# Editing a minibinder against a Halococcus universal stress protein

The target is a UspA-like universal stress protein from Halococcus. Its binding site comprises a strand near the end of the chain and the neighbouring loops and helices.

Target sequence: MYERILVPTDGSPEVDTVLEHATALAAAHDAELHALYVINTAGYSGLPGDTTVGGLDAMMNEQGEAALDRAAEHADGRLTERVLLDGRPSAEIVDYADEGGCDLIVMGTHGRGGIDRLLLGSVAERVVRTSEVPVLTVRVPKRSDVDAEADIENDT

Starting binder, 65 residues: HEEEEENFIEIEVKVKDGGKRIYVLENDKPVYVYVEDSDIVFVIKKENADKYLDFALETLIELLR

Folding the sequences together gives this model.
């Protein structure tokens, strides 16, 4: 049914849960799984110092590669393609999904369950509004909440 | 007979050991497809709902198994 599933990642641990759901879907449908990291160059137009220095570019690429490495670890060997782009994240996500022949985008939310006011981040909200393909939203627990529960159980 | 303010359709789907409801909520934009009490919600651009609704329903039914 699905042939190509896109999972945008920002490298945060909350995306791990999203990747687990997307990986399960890819496995069930024998679909390609693509992970995408977008270097948000629009957010750097006011930075102190020279934003075009090669050191900043290298750091941004290292962050993107680290995020994609994390995605590959949670994809259980099913990651078909890892993509690093630069630009406005919502635009690059939607453009990649459309031009790359993706038939599903999987993204996380922090809202309460059900349909009542999905609490999408600004990137996800724009993707949902503009995407030509379905967006599967997955409610994710915050990493700190999960870690706190584990710490309480071990209480040392 | 008064209709609800929001346009939505309830689809009752029988799965292995019971019935679950899948909701299709069709506001101005977008279309939402989700399982009752699930953390998973499909969001489909209204113009593309005819193309993708069956995919979304099939996916949700698979997840209920």
């Amino acid at each position: 049914m699905y042939e190509r599933i896109l999972v945008p990642t920002d490298g945060s641990p909350e995306v791990d849960t999203v990747l687990e759901h997307a990986t399960a879907l890819a496995a069930a449908h024998d679909a390609e799984l693509h992970a995408l990291y977008v270097i948000n160059t629009a957010g750097y137009s006011g930075l102190p110092g020279d934003t075009t220095v090669g050191g900043l570019d290298a750091m941004m690429n290292e962050q993107g590669e680290a995020a994609l490495d994390r995605a590959a670890e949670h994809a259980d060997g099913r990651l078909t393609e890892r993509v690093l782009l630069d630009g406005r994240p919502s635009a690059e996500i939607v453009d990649y999904a459309d031009e790359g022949g993706c038939d599903l985008i999987v993204m996380g939310t922090h809202g309460r369950g059900g349909i009542d006011r999905l609490l999408l981040g600004s990137v996800a909200e724009r993707v949902v509004r503009t995407s030509e393909v379905p967006v599967l939203t997955v409610r994710v627990p915050k990493r700190s909440d999960v870690d706190a529960e584990a710490d309480i159980e071990n209480d040392t | 007979h008064e209709e609800e303010e929001e346009n939505f359709i309830e689809i009752e789907v029988k799965v292995k050991d019971g019935g679950k409801r899948i909701y299709v909520l069709e506001n101005d934009k977008p279309v939402y497809v989700y399982v009752e009490d699930s953390d998973i919600v499909f969001v489909i651009k209204k113009e593309n709902a005819d193309k993708y609704l069956d995919f979304a329903l099939e996916t949700l039914i698979e997840l209920l198994r």

All structures and outcomes here are computed, with no affinity measurement behind them. Each step edits the baseline, the best design so far. Initially, the binder's fourth strand pairs with the backbone of target Val135 and Thr137.

## Step 1: Ile40Leu + Tyr52Lys + Phe55Tyr

What do these edits do to affinity?

Result: Predicted affinity hardly moves, and the baseline stays. Binder residue 40 trades target Leu136 for His21 and Val138. Binder Lys52 keeps target Pro134 but loses Val133, while binder Tyr55 only grazes the target. Gains and losses may cancel.

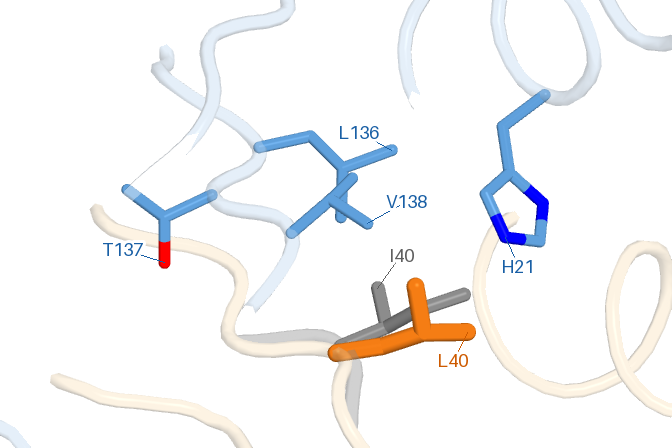
Ile40Leu beside target His21, Leu136 and Val138, with the old side chain gray, the new orange and the target blue. These views use one predicted model apiece and draw its polar contacts as dashes; some don't hold up in repeat predictions, and the text doesn't count them.

## Step 2: Tyr34Ile

Does Tyr34Ile reduce or increase binding?

Result: It greatly reduces predicted binding and is dropped. Binder Tyr34, on the third strand, rests against target Ile115; with isoleucine, the binder cannot be placed reliably. A shorter, branched side chain may lack the ring's reach.

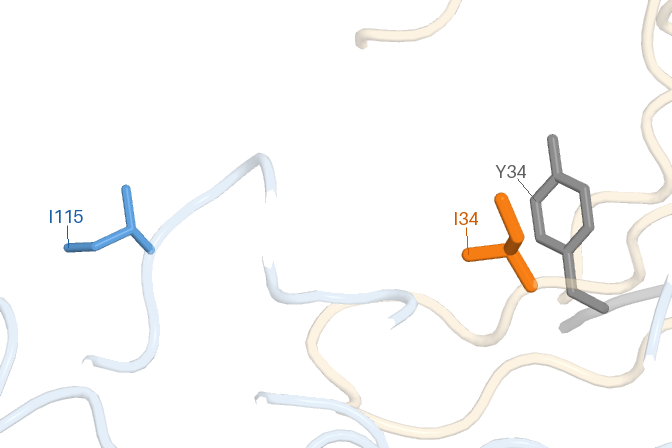
Tyr34Ile beside target Ile115.

## Step 3: Ile44Phe

How does Ile44Phe stack up against the baseline?

Result: Ahead on predicted binding, so it is carried forward. Both side chains meet target Pro134 from the fourth strand. Aromatic rings often sit well against proline, but no new contact explains the gain.

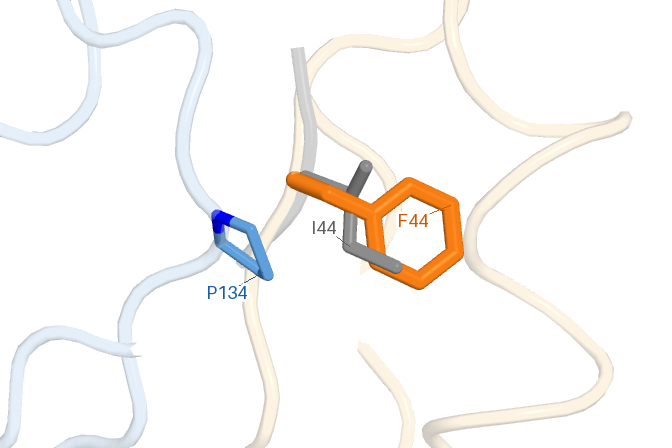
Ile44Phe beside target Pro134.

## Step 4: Glu4Tyr + Asp39Pro + Ile40Trp

Is this variant going to bind worse?

Result: No, about equally in the prediction, and the baseline stays. Binder Pro39 loses the salt bridge to target Arg139 but keeps the backbone hydrogen bond. Binder Trp40 adds contact with target Val138, perhaps compensating. Binder position 4 has no stable contact either way.

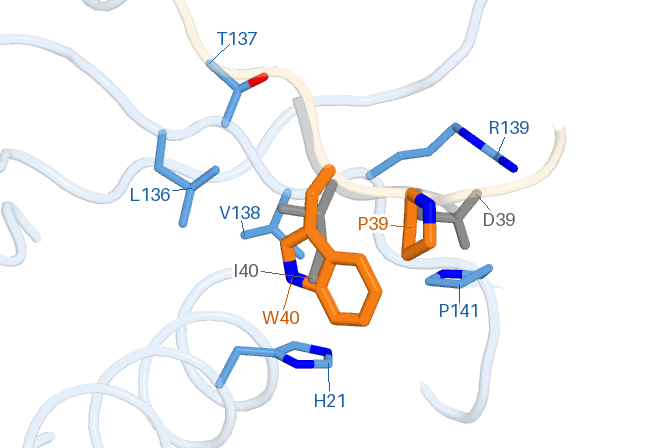
Asp39Pro + Ile40Trp beside target His21, Leu136, Val138 and Arg139.

## Step 5: Glu4Tyr + Leu25Gln + Phe55Leu

Is this variant predicted to improve on the baseline?

Result: Yes, and all three edits are kept. On the binder's helix, Leu55 settles against target Tyr2, which phenylalanine only brushes. Binder positions 4 and 25 make no lasting target contact before or after. Leucine may fit better, though its contribution is not isolated.

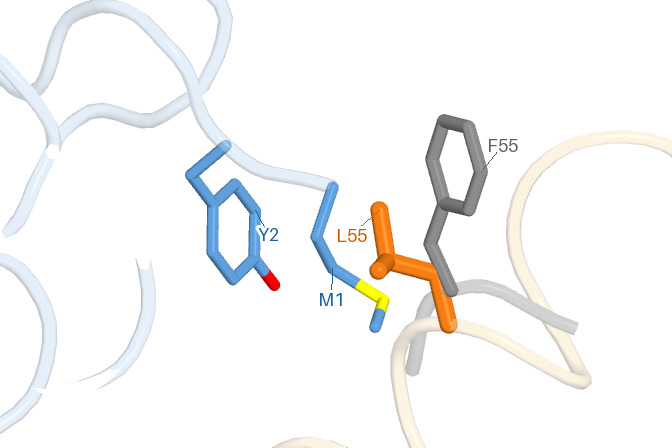
Phe55Leu beside target Met1 and Tyr2.

## Step 6: His1Ser + Lys45His

Is complex formation favoured or disfavoured by this pair?

Result: Favoured in the prediction, and both edits join the baseline. On the fourth strand, binder Lys45 forms a salt bridge with target Glu132. Histidine instead hydrogen-bonds to Glu132 and to the backbone of target Val128, Arg129 and Ser131. This network probably explains the gain, since binder residue 1 has no steady target contact.

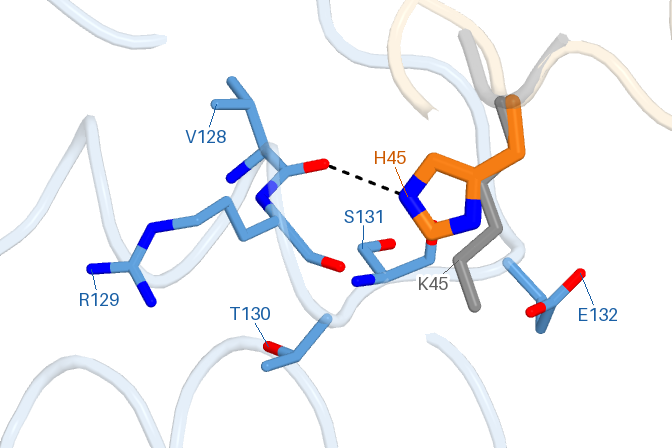
Lys45His beside target Val128 through Glu132.

## Step 7: Phe42Leu + Asn48His

What does this pair do to affinity?

Result: It lowers predicted affinity and is not kept. Midway along the pairing strand, binder Phe42 touches target Leu104, Pro134 and Leu136; leucine misses Leu104. Binder His48 preserves the hydrogen bond to target Glu132, so reduced hydrophobic packing seems the likelier cause.

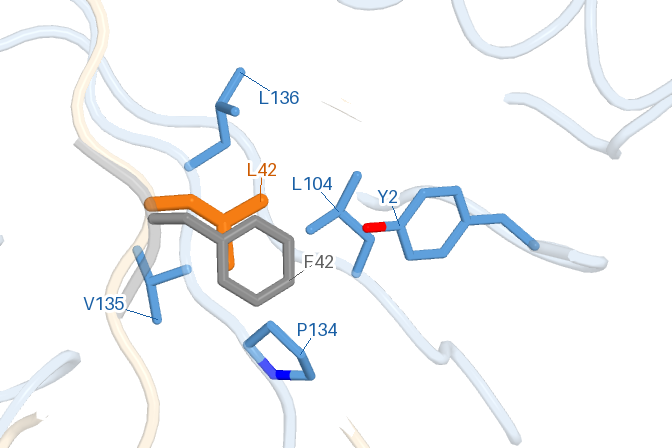
Phe42Leu beside target Leu104, Pro134 and Leu136.

## Step 8: Asp39Pro + His45Lys

Do these edits weaken or strengthen binding?

Result: They weaken predicted binding, and the baseline stands. Binder Lys45 regains its salt bridge to target Glu132 but gives up histidine's bonds to the target backbone. Binder Pro39 loses the salt bridge to target Arg139. Since the proline is tolerated in step 4, lysine is the stronger suspect.

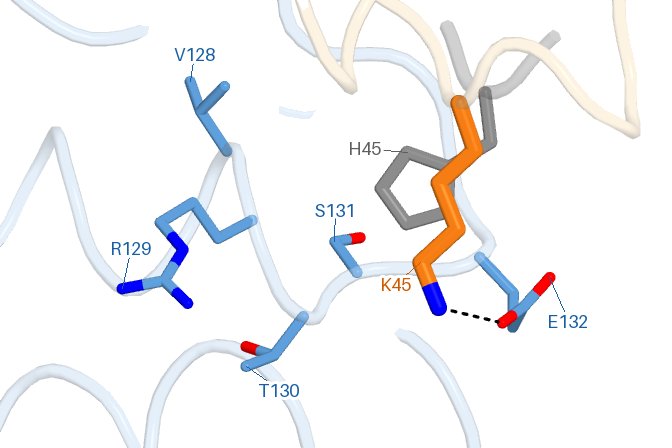
His45Lys beside target Val128 through Glu132.

## Step 9: Gln25Leu + His45Lys + Asn48His

How does this variant compare with the baseline?

Result: Behind on predicted binding, so it is dropped. Binder residue 25 still skims target Leu118, and binder residue 48 still bonds to target Glu132. Binder Lys45 again lacks the bonds to the target backbone, suggesting that charge pairing cannot replace them.

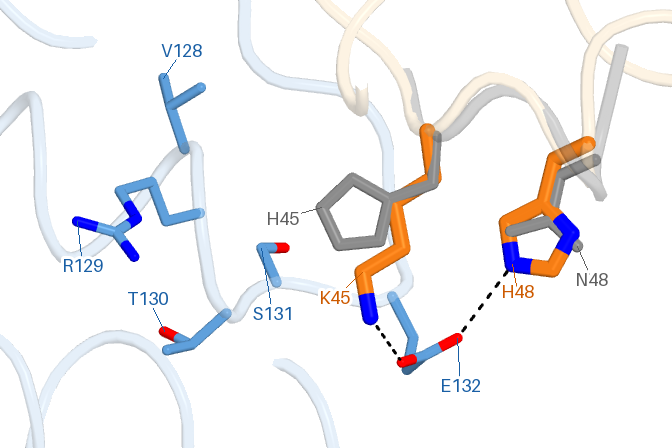
His45Lys + Asn48His beside target Val128 through Glu132.

## Step 10: Asp39Lys + Phe42Ser + Leu55Phe

Will this variant bind worse or better?

Result: Far worse in the prediction, and it is discarded. No dependable binding arrangement emerges. Binder Lys39 would put positive charge near target Arg139, serine removes the ring that meets target Leu104, and binder Phe55 reverses an earlier edit. Any of these could contribute.

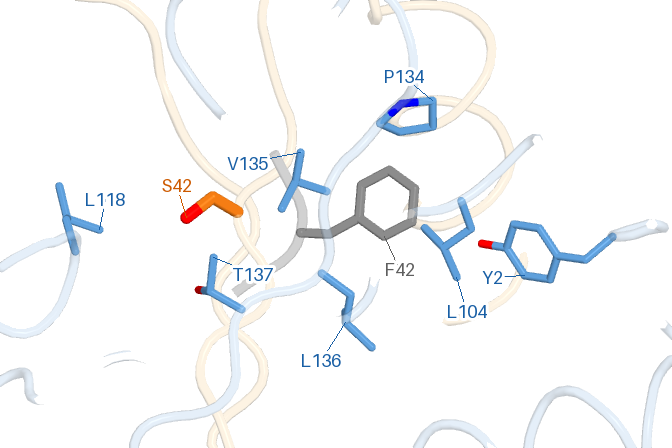
Phe42Ser, overlaid on the baseline's pose, beside target Leu104, Pro134 and Leu136.

## Step 11: Phe42Ile

Is Phe42Ile predicted to be an improvement?

Result: No, a step backward, so phenylalanine stays. Isoleucine retains target Leu136 but loses Leu104 and Pro134. Together with step 7, this lone edit suggests that the patch needs a ring's breadth as well as hydrophobicity.

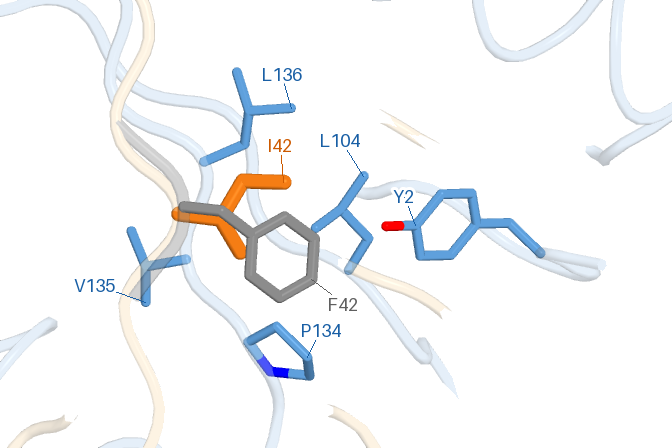
Phe42Ile beside target Leu104, Pro134 and Leu136.

## Step 12: Leu63Arg

Does Leu63Arg favour or disfavour complex formation?

Result: Neither, as modelled, and the baseline stays. Near the helix's end, binder Leu63 touches target Leu25 and Leu136. Arginine keeps the former, loses the latter and hydrogen-bonds to target His21, apparently at little net cost.

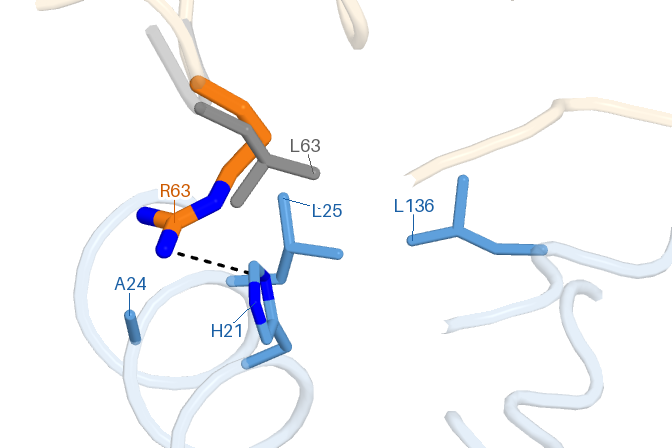
Leu63Arg beside target His21, Leu25 and Leu136.

## Step 13: Tyr34Leu + Val43Asp + Leu63Asn

What happens to affinity with these edits?

Result: Predicted affinity falls sharply, and none is kept. The binder's placement becomes uncertain. In the baseline, binder Tyr34 meets target Arg117 and Leu118, and binder Val43 meets target Val128. Losing the ring or burying a charge could each be costly; binder position 63 seems more forgiving.

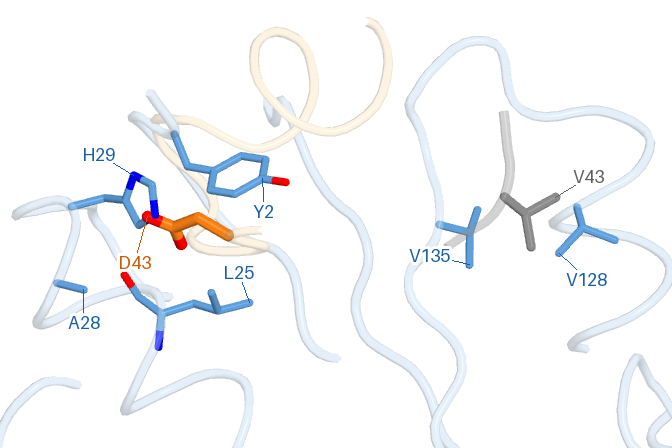
Val43Asp, overlaid on the baseline's pose, beside target Val128 and Val135.

## Step 14: Ile40Trp + Glu47Lys

Does this pair lower or raise binding?

Result: It lowers predicted binding and is dropped. Binder Trp40 adds target Val138, and binder Lys47 turns a like-charge encounter with target Glu132 into a salt bridge. However, binder His45 loses its bonds to the backbone of target Val128 and Arg129, which may outweigh both gains.

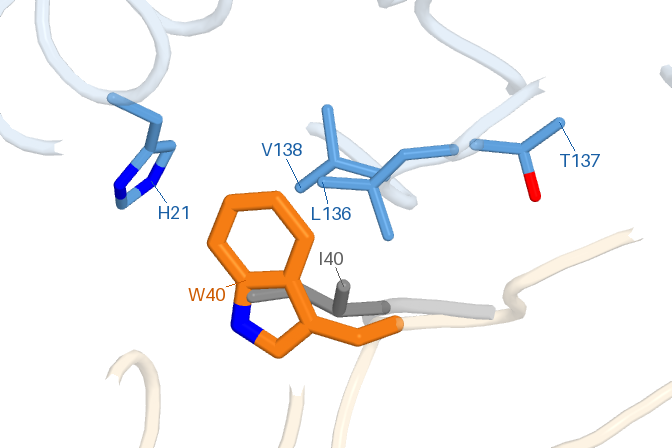
Ile40Trp beside target His21, Leu136 and Val138.

## Step 15: Pro30Tyr + Asp37Arg + Asp39Glu

Where does this variant stand against the baseline?

Result: Far behind on predicted binding, so it is discarded. Binder Tyr30 packs more fully against target Val128, but binder residue 37, now positive, loses its light contact with target Arg117. Binder Glu39 keeps its charge yet misses the salt bridge to target Arg139. Proline loses that bridge too in step 4, so the contacts do not fully explain so large a drop.

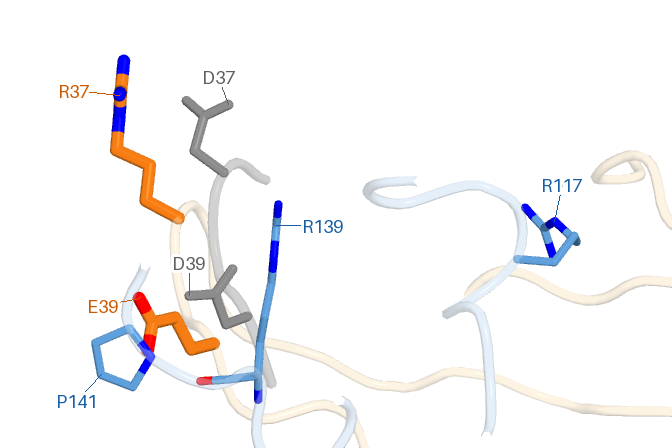
Asp37Arg + Asp39Glu beside target Arg117 and Arg139.

## Step 16: Tyr32Phe + His45Gln + Thr59Ile

Is this variant expected to bind worse or better?

Result: Far worse in the prediction, and the baseline stands. Binder Gln45 keeps only the bond to the backbone of target Val128. Binder Ile59, lacking a hydroxyl, loses the hydrogen bond to target Tyr2, while binder Phe32 still meets target Leu118. The lost polar contacts plausibly add up.

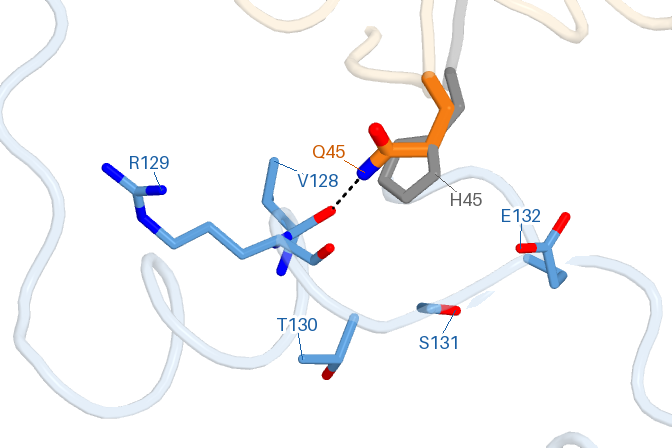
His45Gln beside target Val128 through Glu132.

## Step 17: Leu63Ser

Is Leu63Ser predicted to improve on the baseline?

Result: No, it is roughly equal, and leucine stays. Serine gives up the packing against target Leu25 and Leu136, suggesting that this end of the helix contributes little.

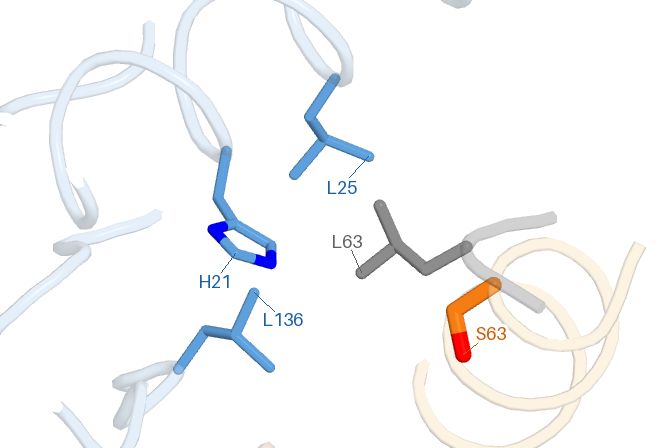
Leu63Ser beside target His21, Leu25 and Leu136.

## The resulting design

The best design comes from step 6 and carries His1Ser + Glu4Tyr + Leu25Gln + Ile44Phe + Lys45His + Phe55Leu. It is predicted to bind far better than the start, with a confidently modelled interface.

Final sequence: SEEYEENFIEIEVKVKDGGKRIYVQENDKPVYVYVEDSDIVFVFHKENADKYLDLALETLIELLR

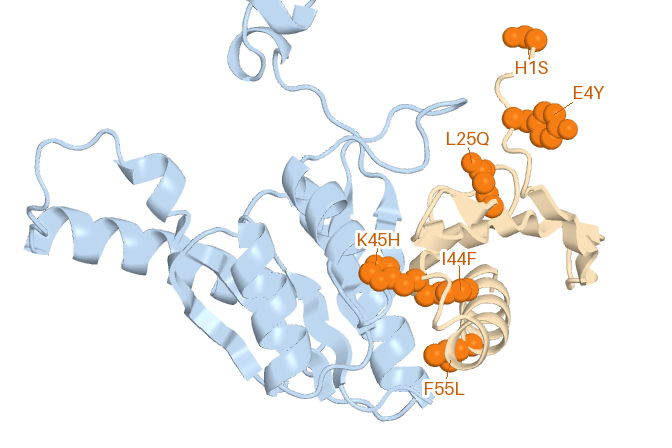
The final complex, with the target pale blue, the binder pale orange and side chains that differ from the start as orange spheres.

## What does this target want from a binder?

The predictions favour backbone pairing of binder residues 39, 41 and 43 with target Arg139, Thr137 and Val135. Along that stretch, they prefer an aromatic ring at binder position 42, covering target Leu104, Pro134 and Leu136, and histidine at binder position 45, bonding to the target backbone.

Elsewhere on the binder, they favour Tyr34 and Phe44 over isoleucine. Acidic Asp39, nonpolar Val43 and Leu55, and hydrogen-bonding Thr59 also appear suitable, though that evidence comes from combined edits. Binder position 63 tolerates both arginine and serine.

The predictions argue against shrinking the binder's rings at 34 and 42, replacing its His45, or, less certainly, placing a charge at 43. They also disfavour added packing or salt bridges that come at the expense of that histidine's hydrogen bonds.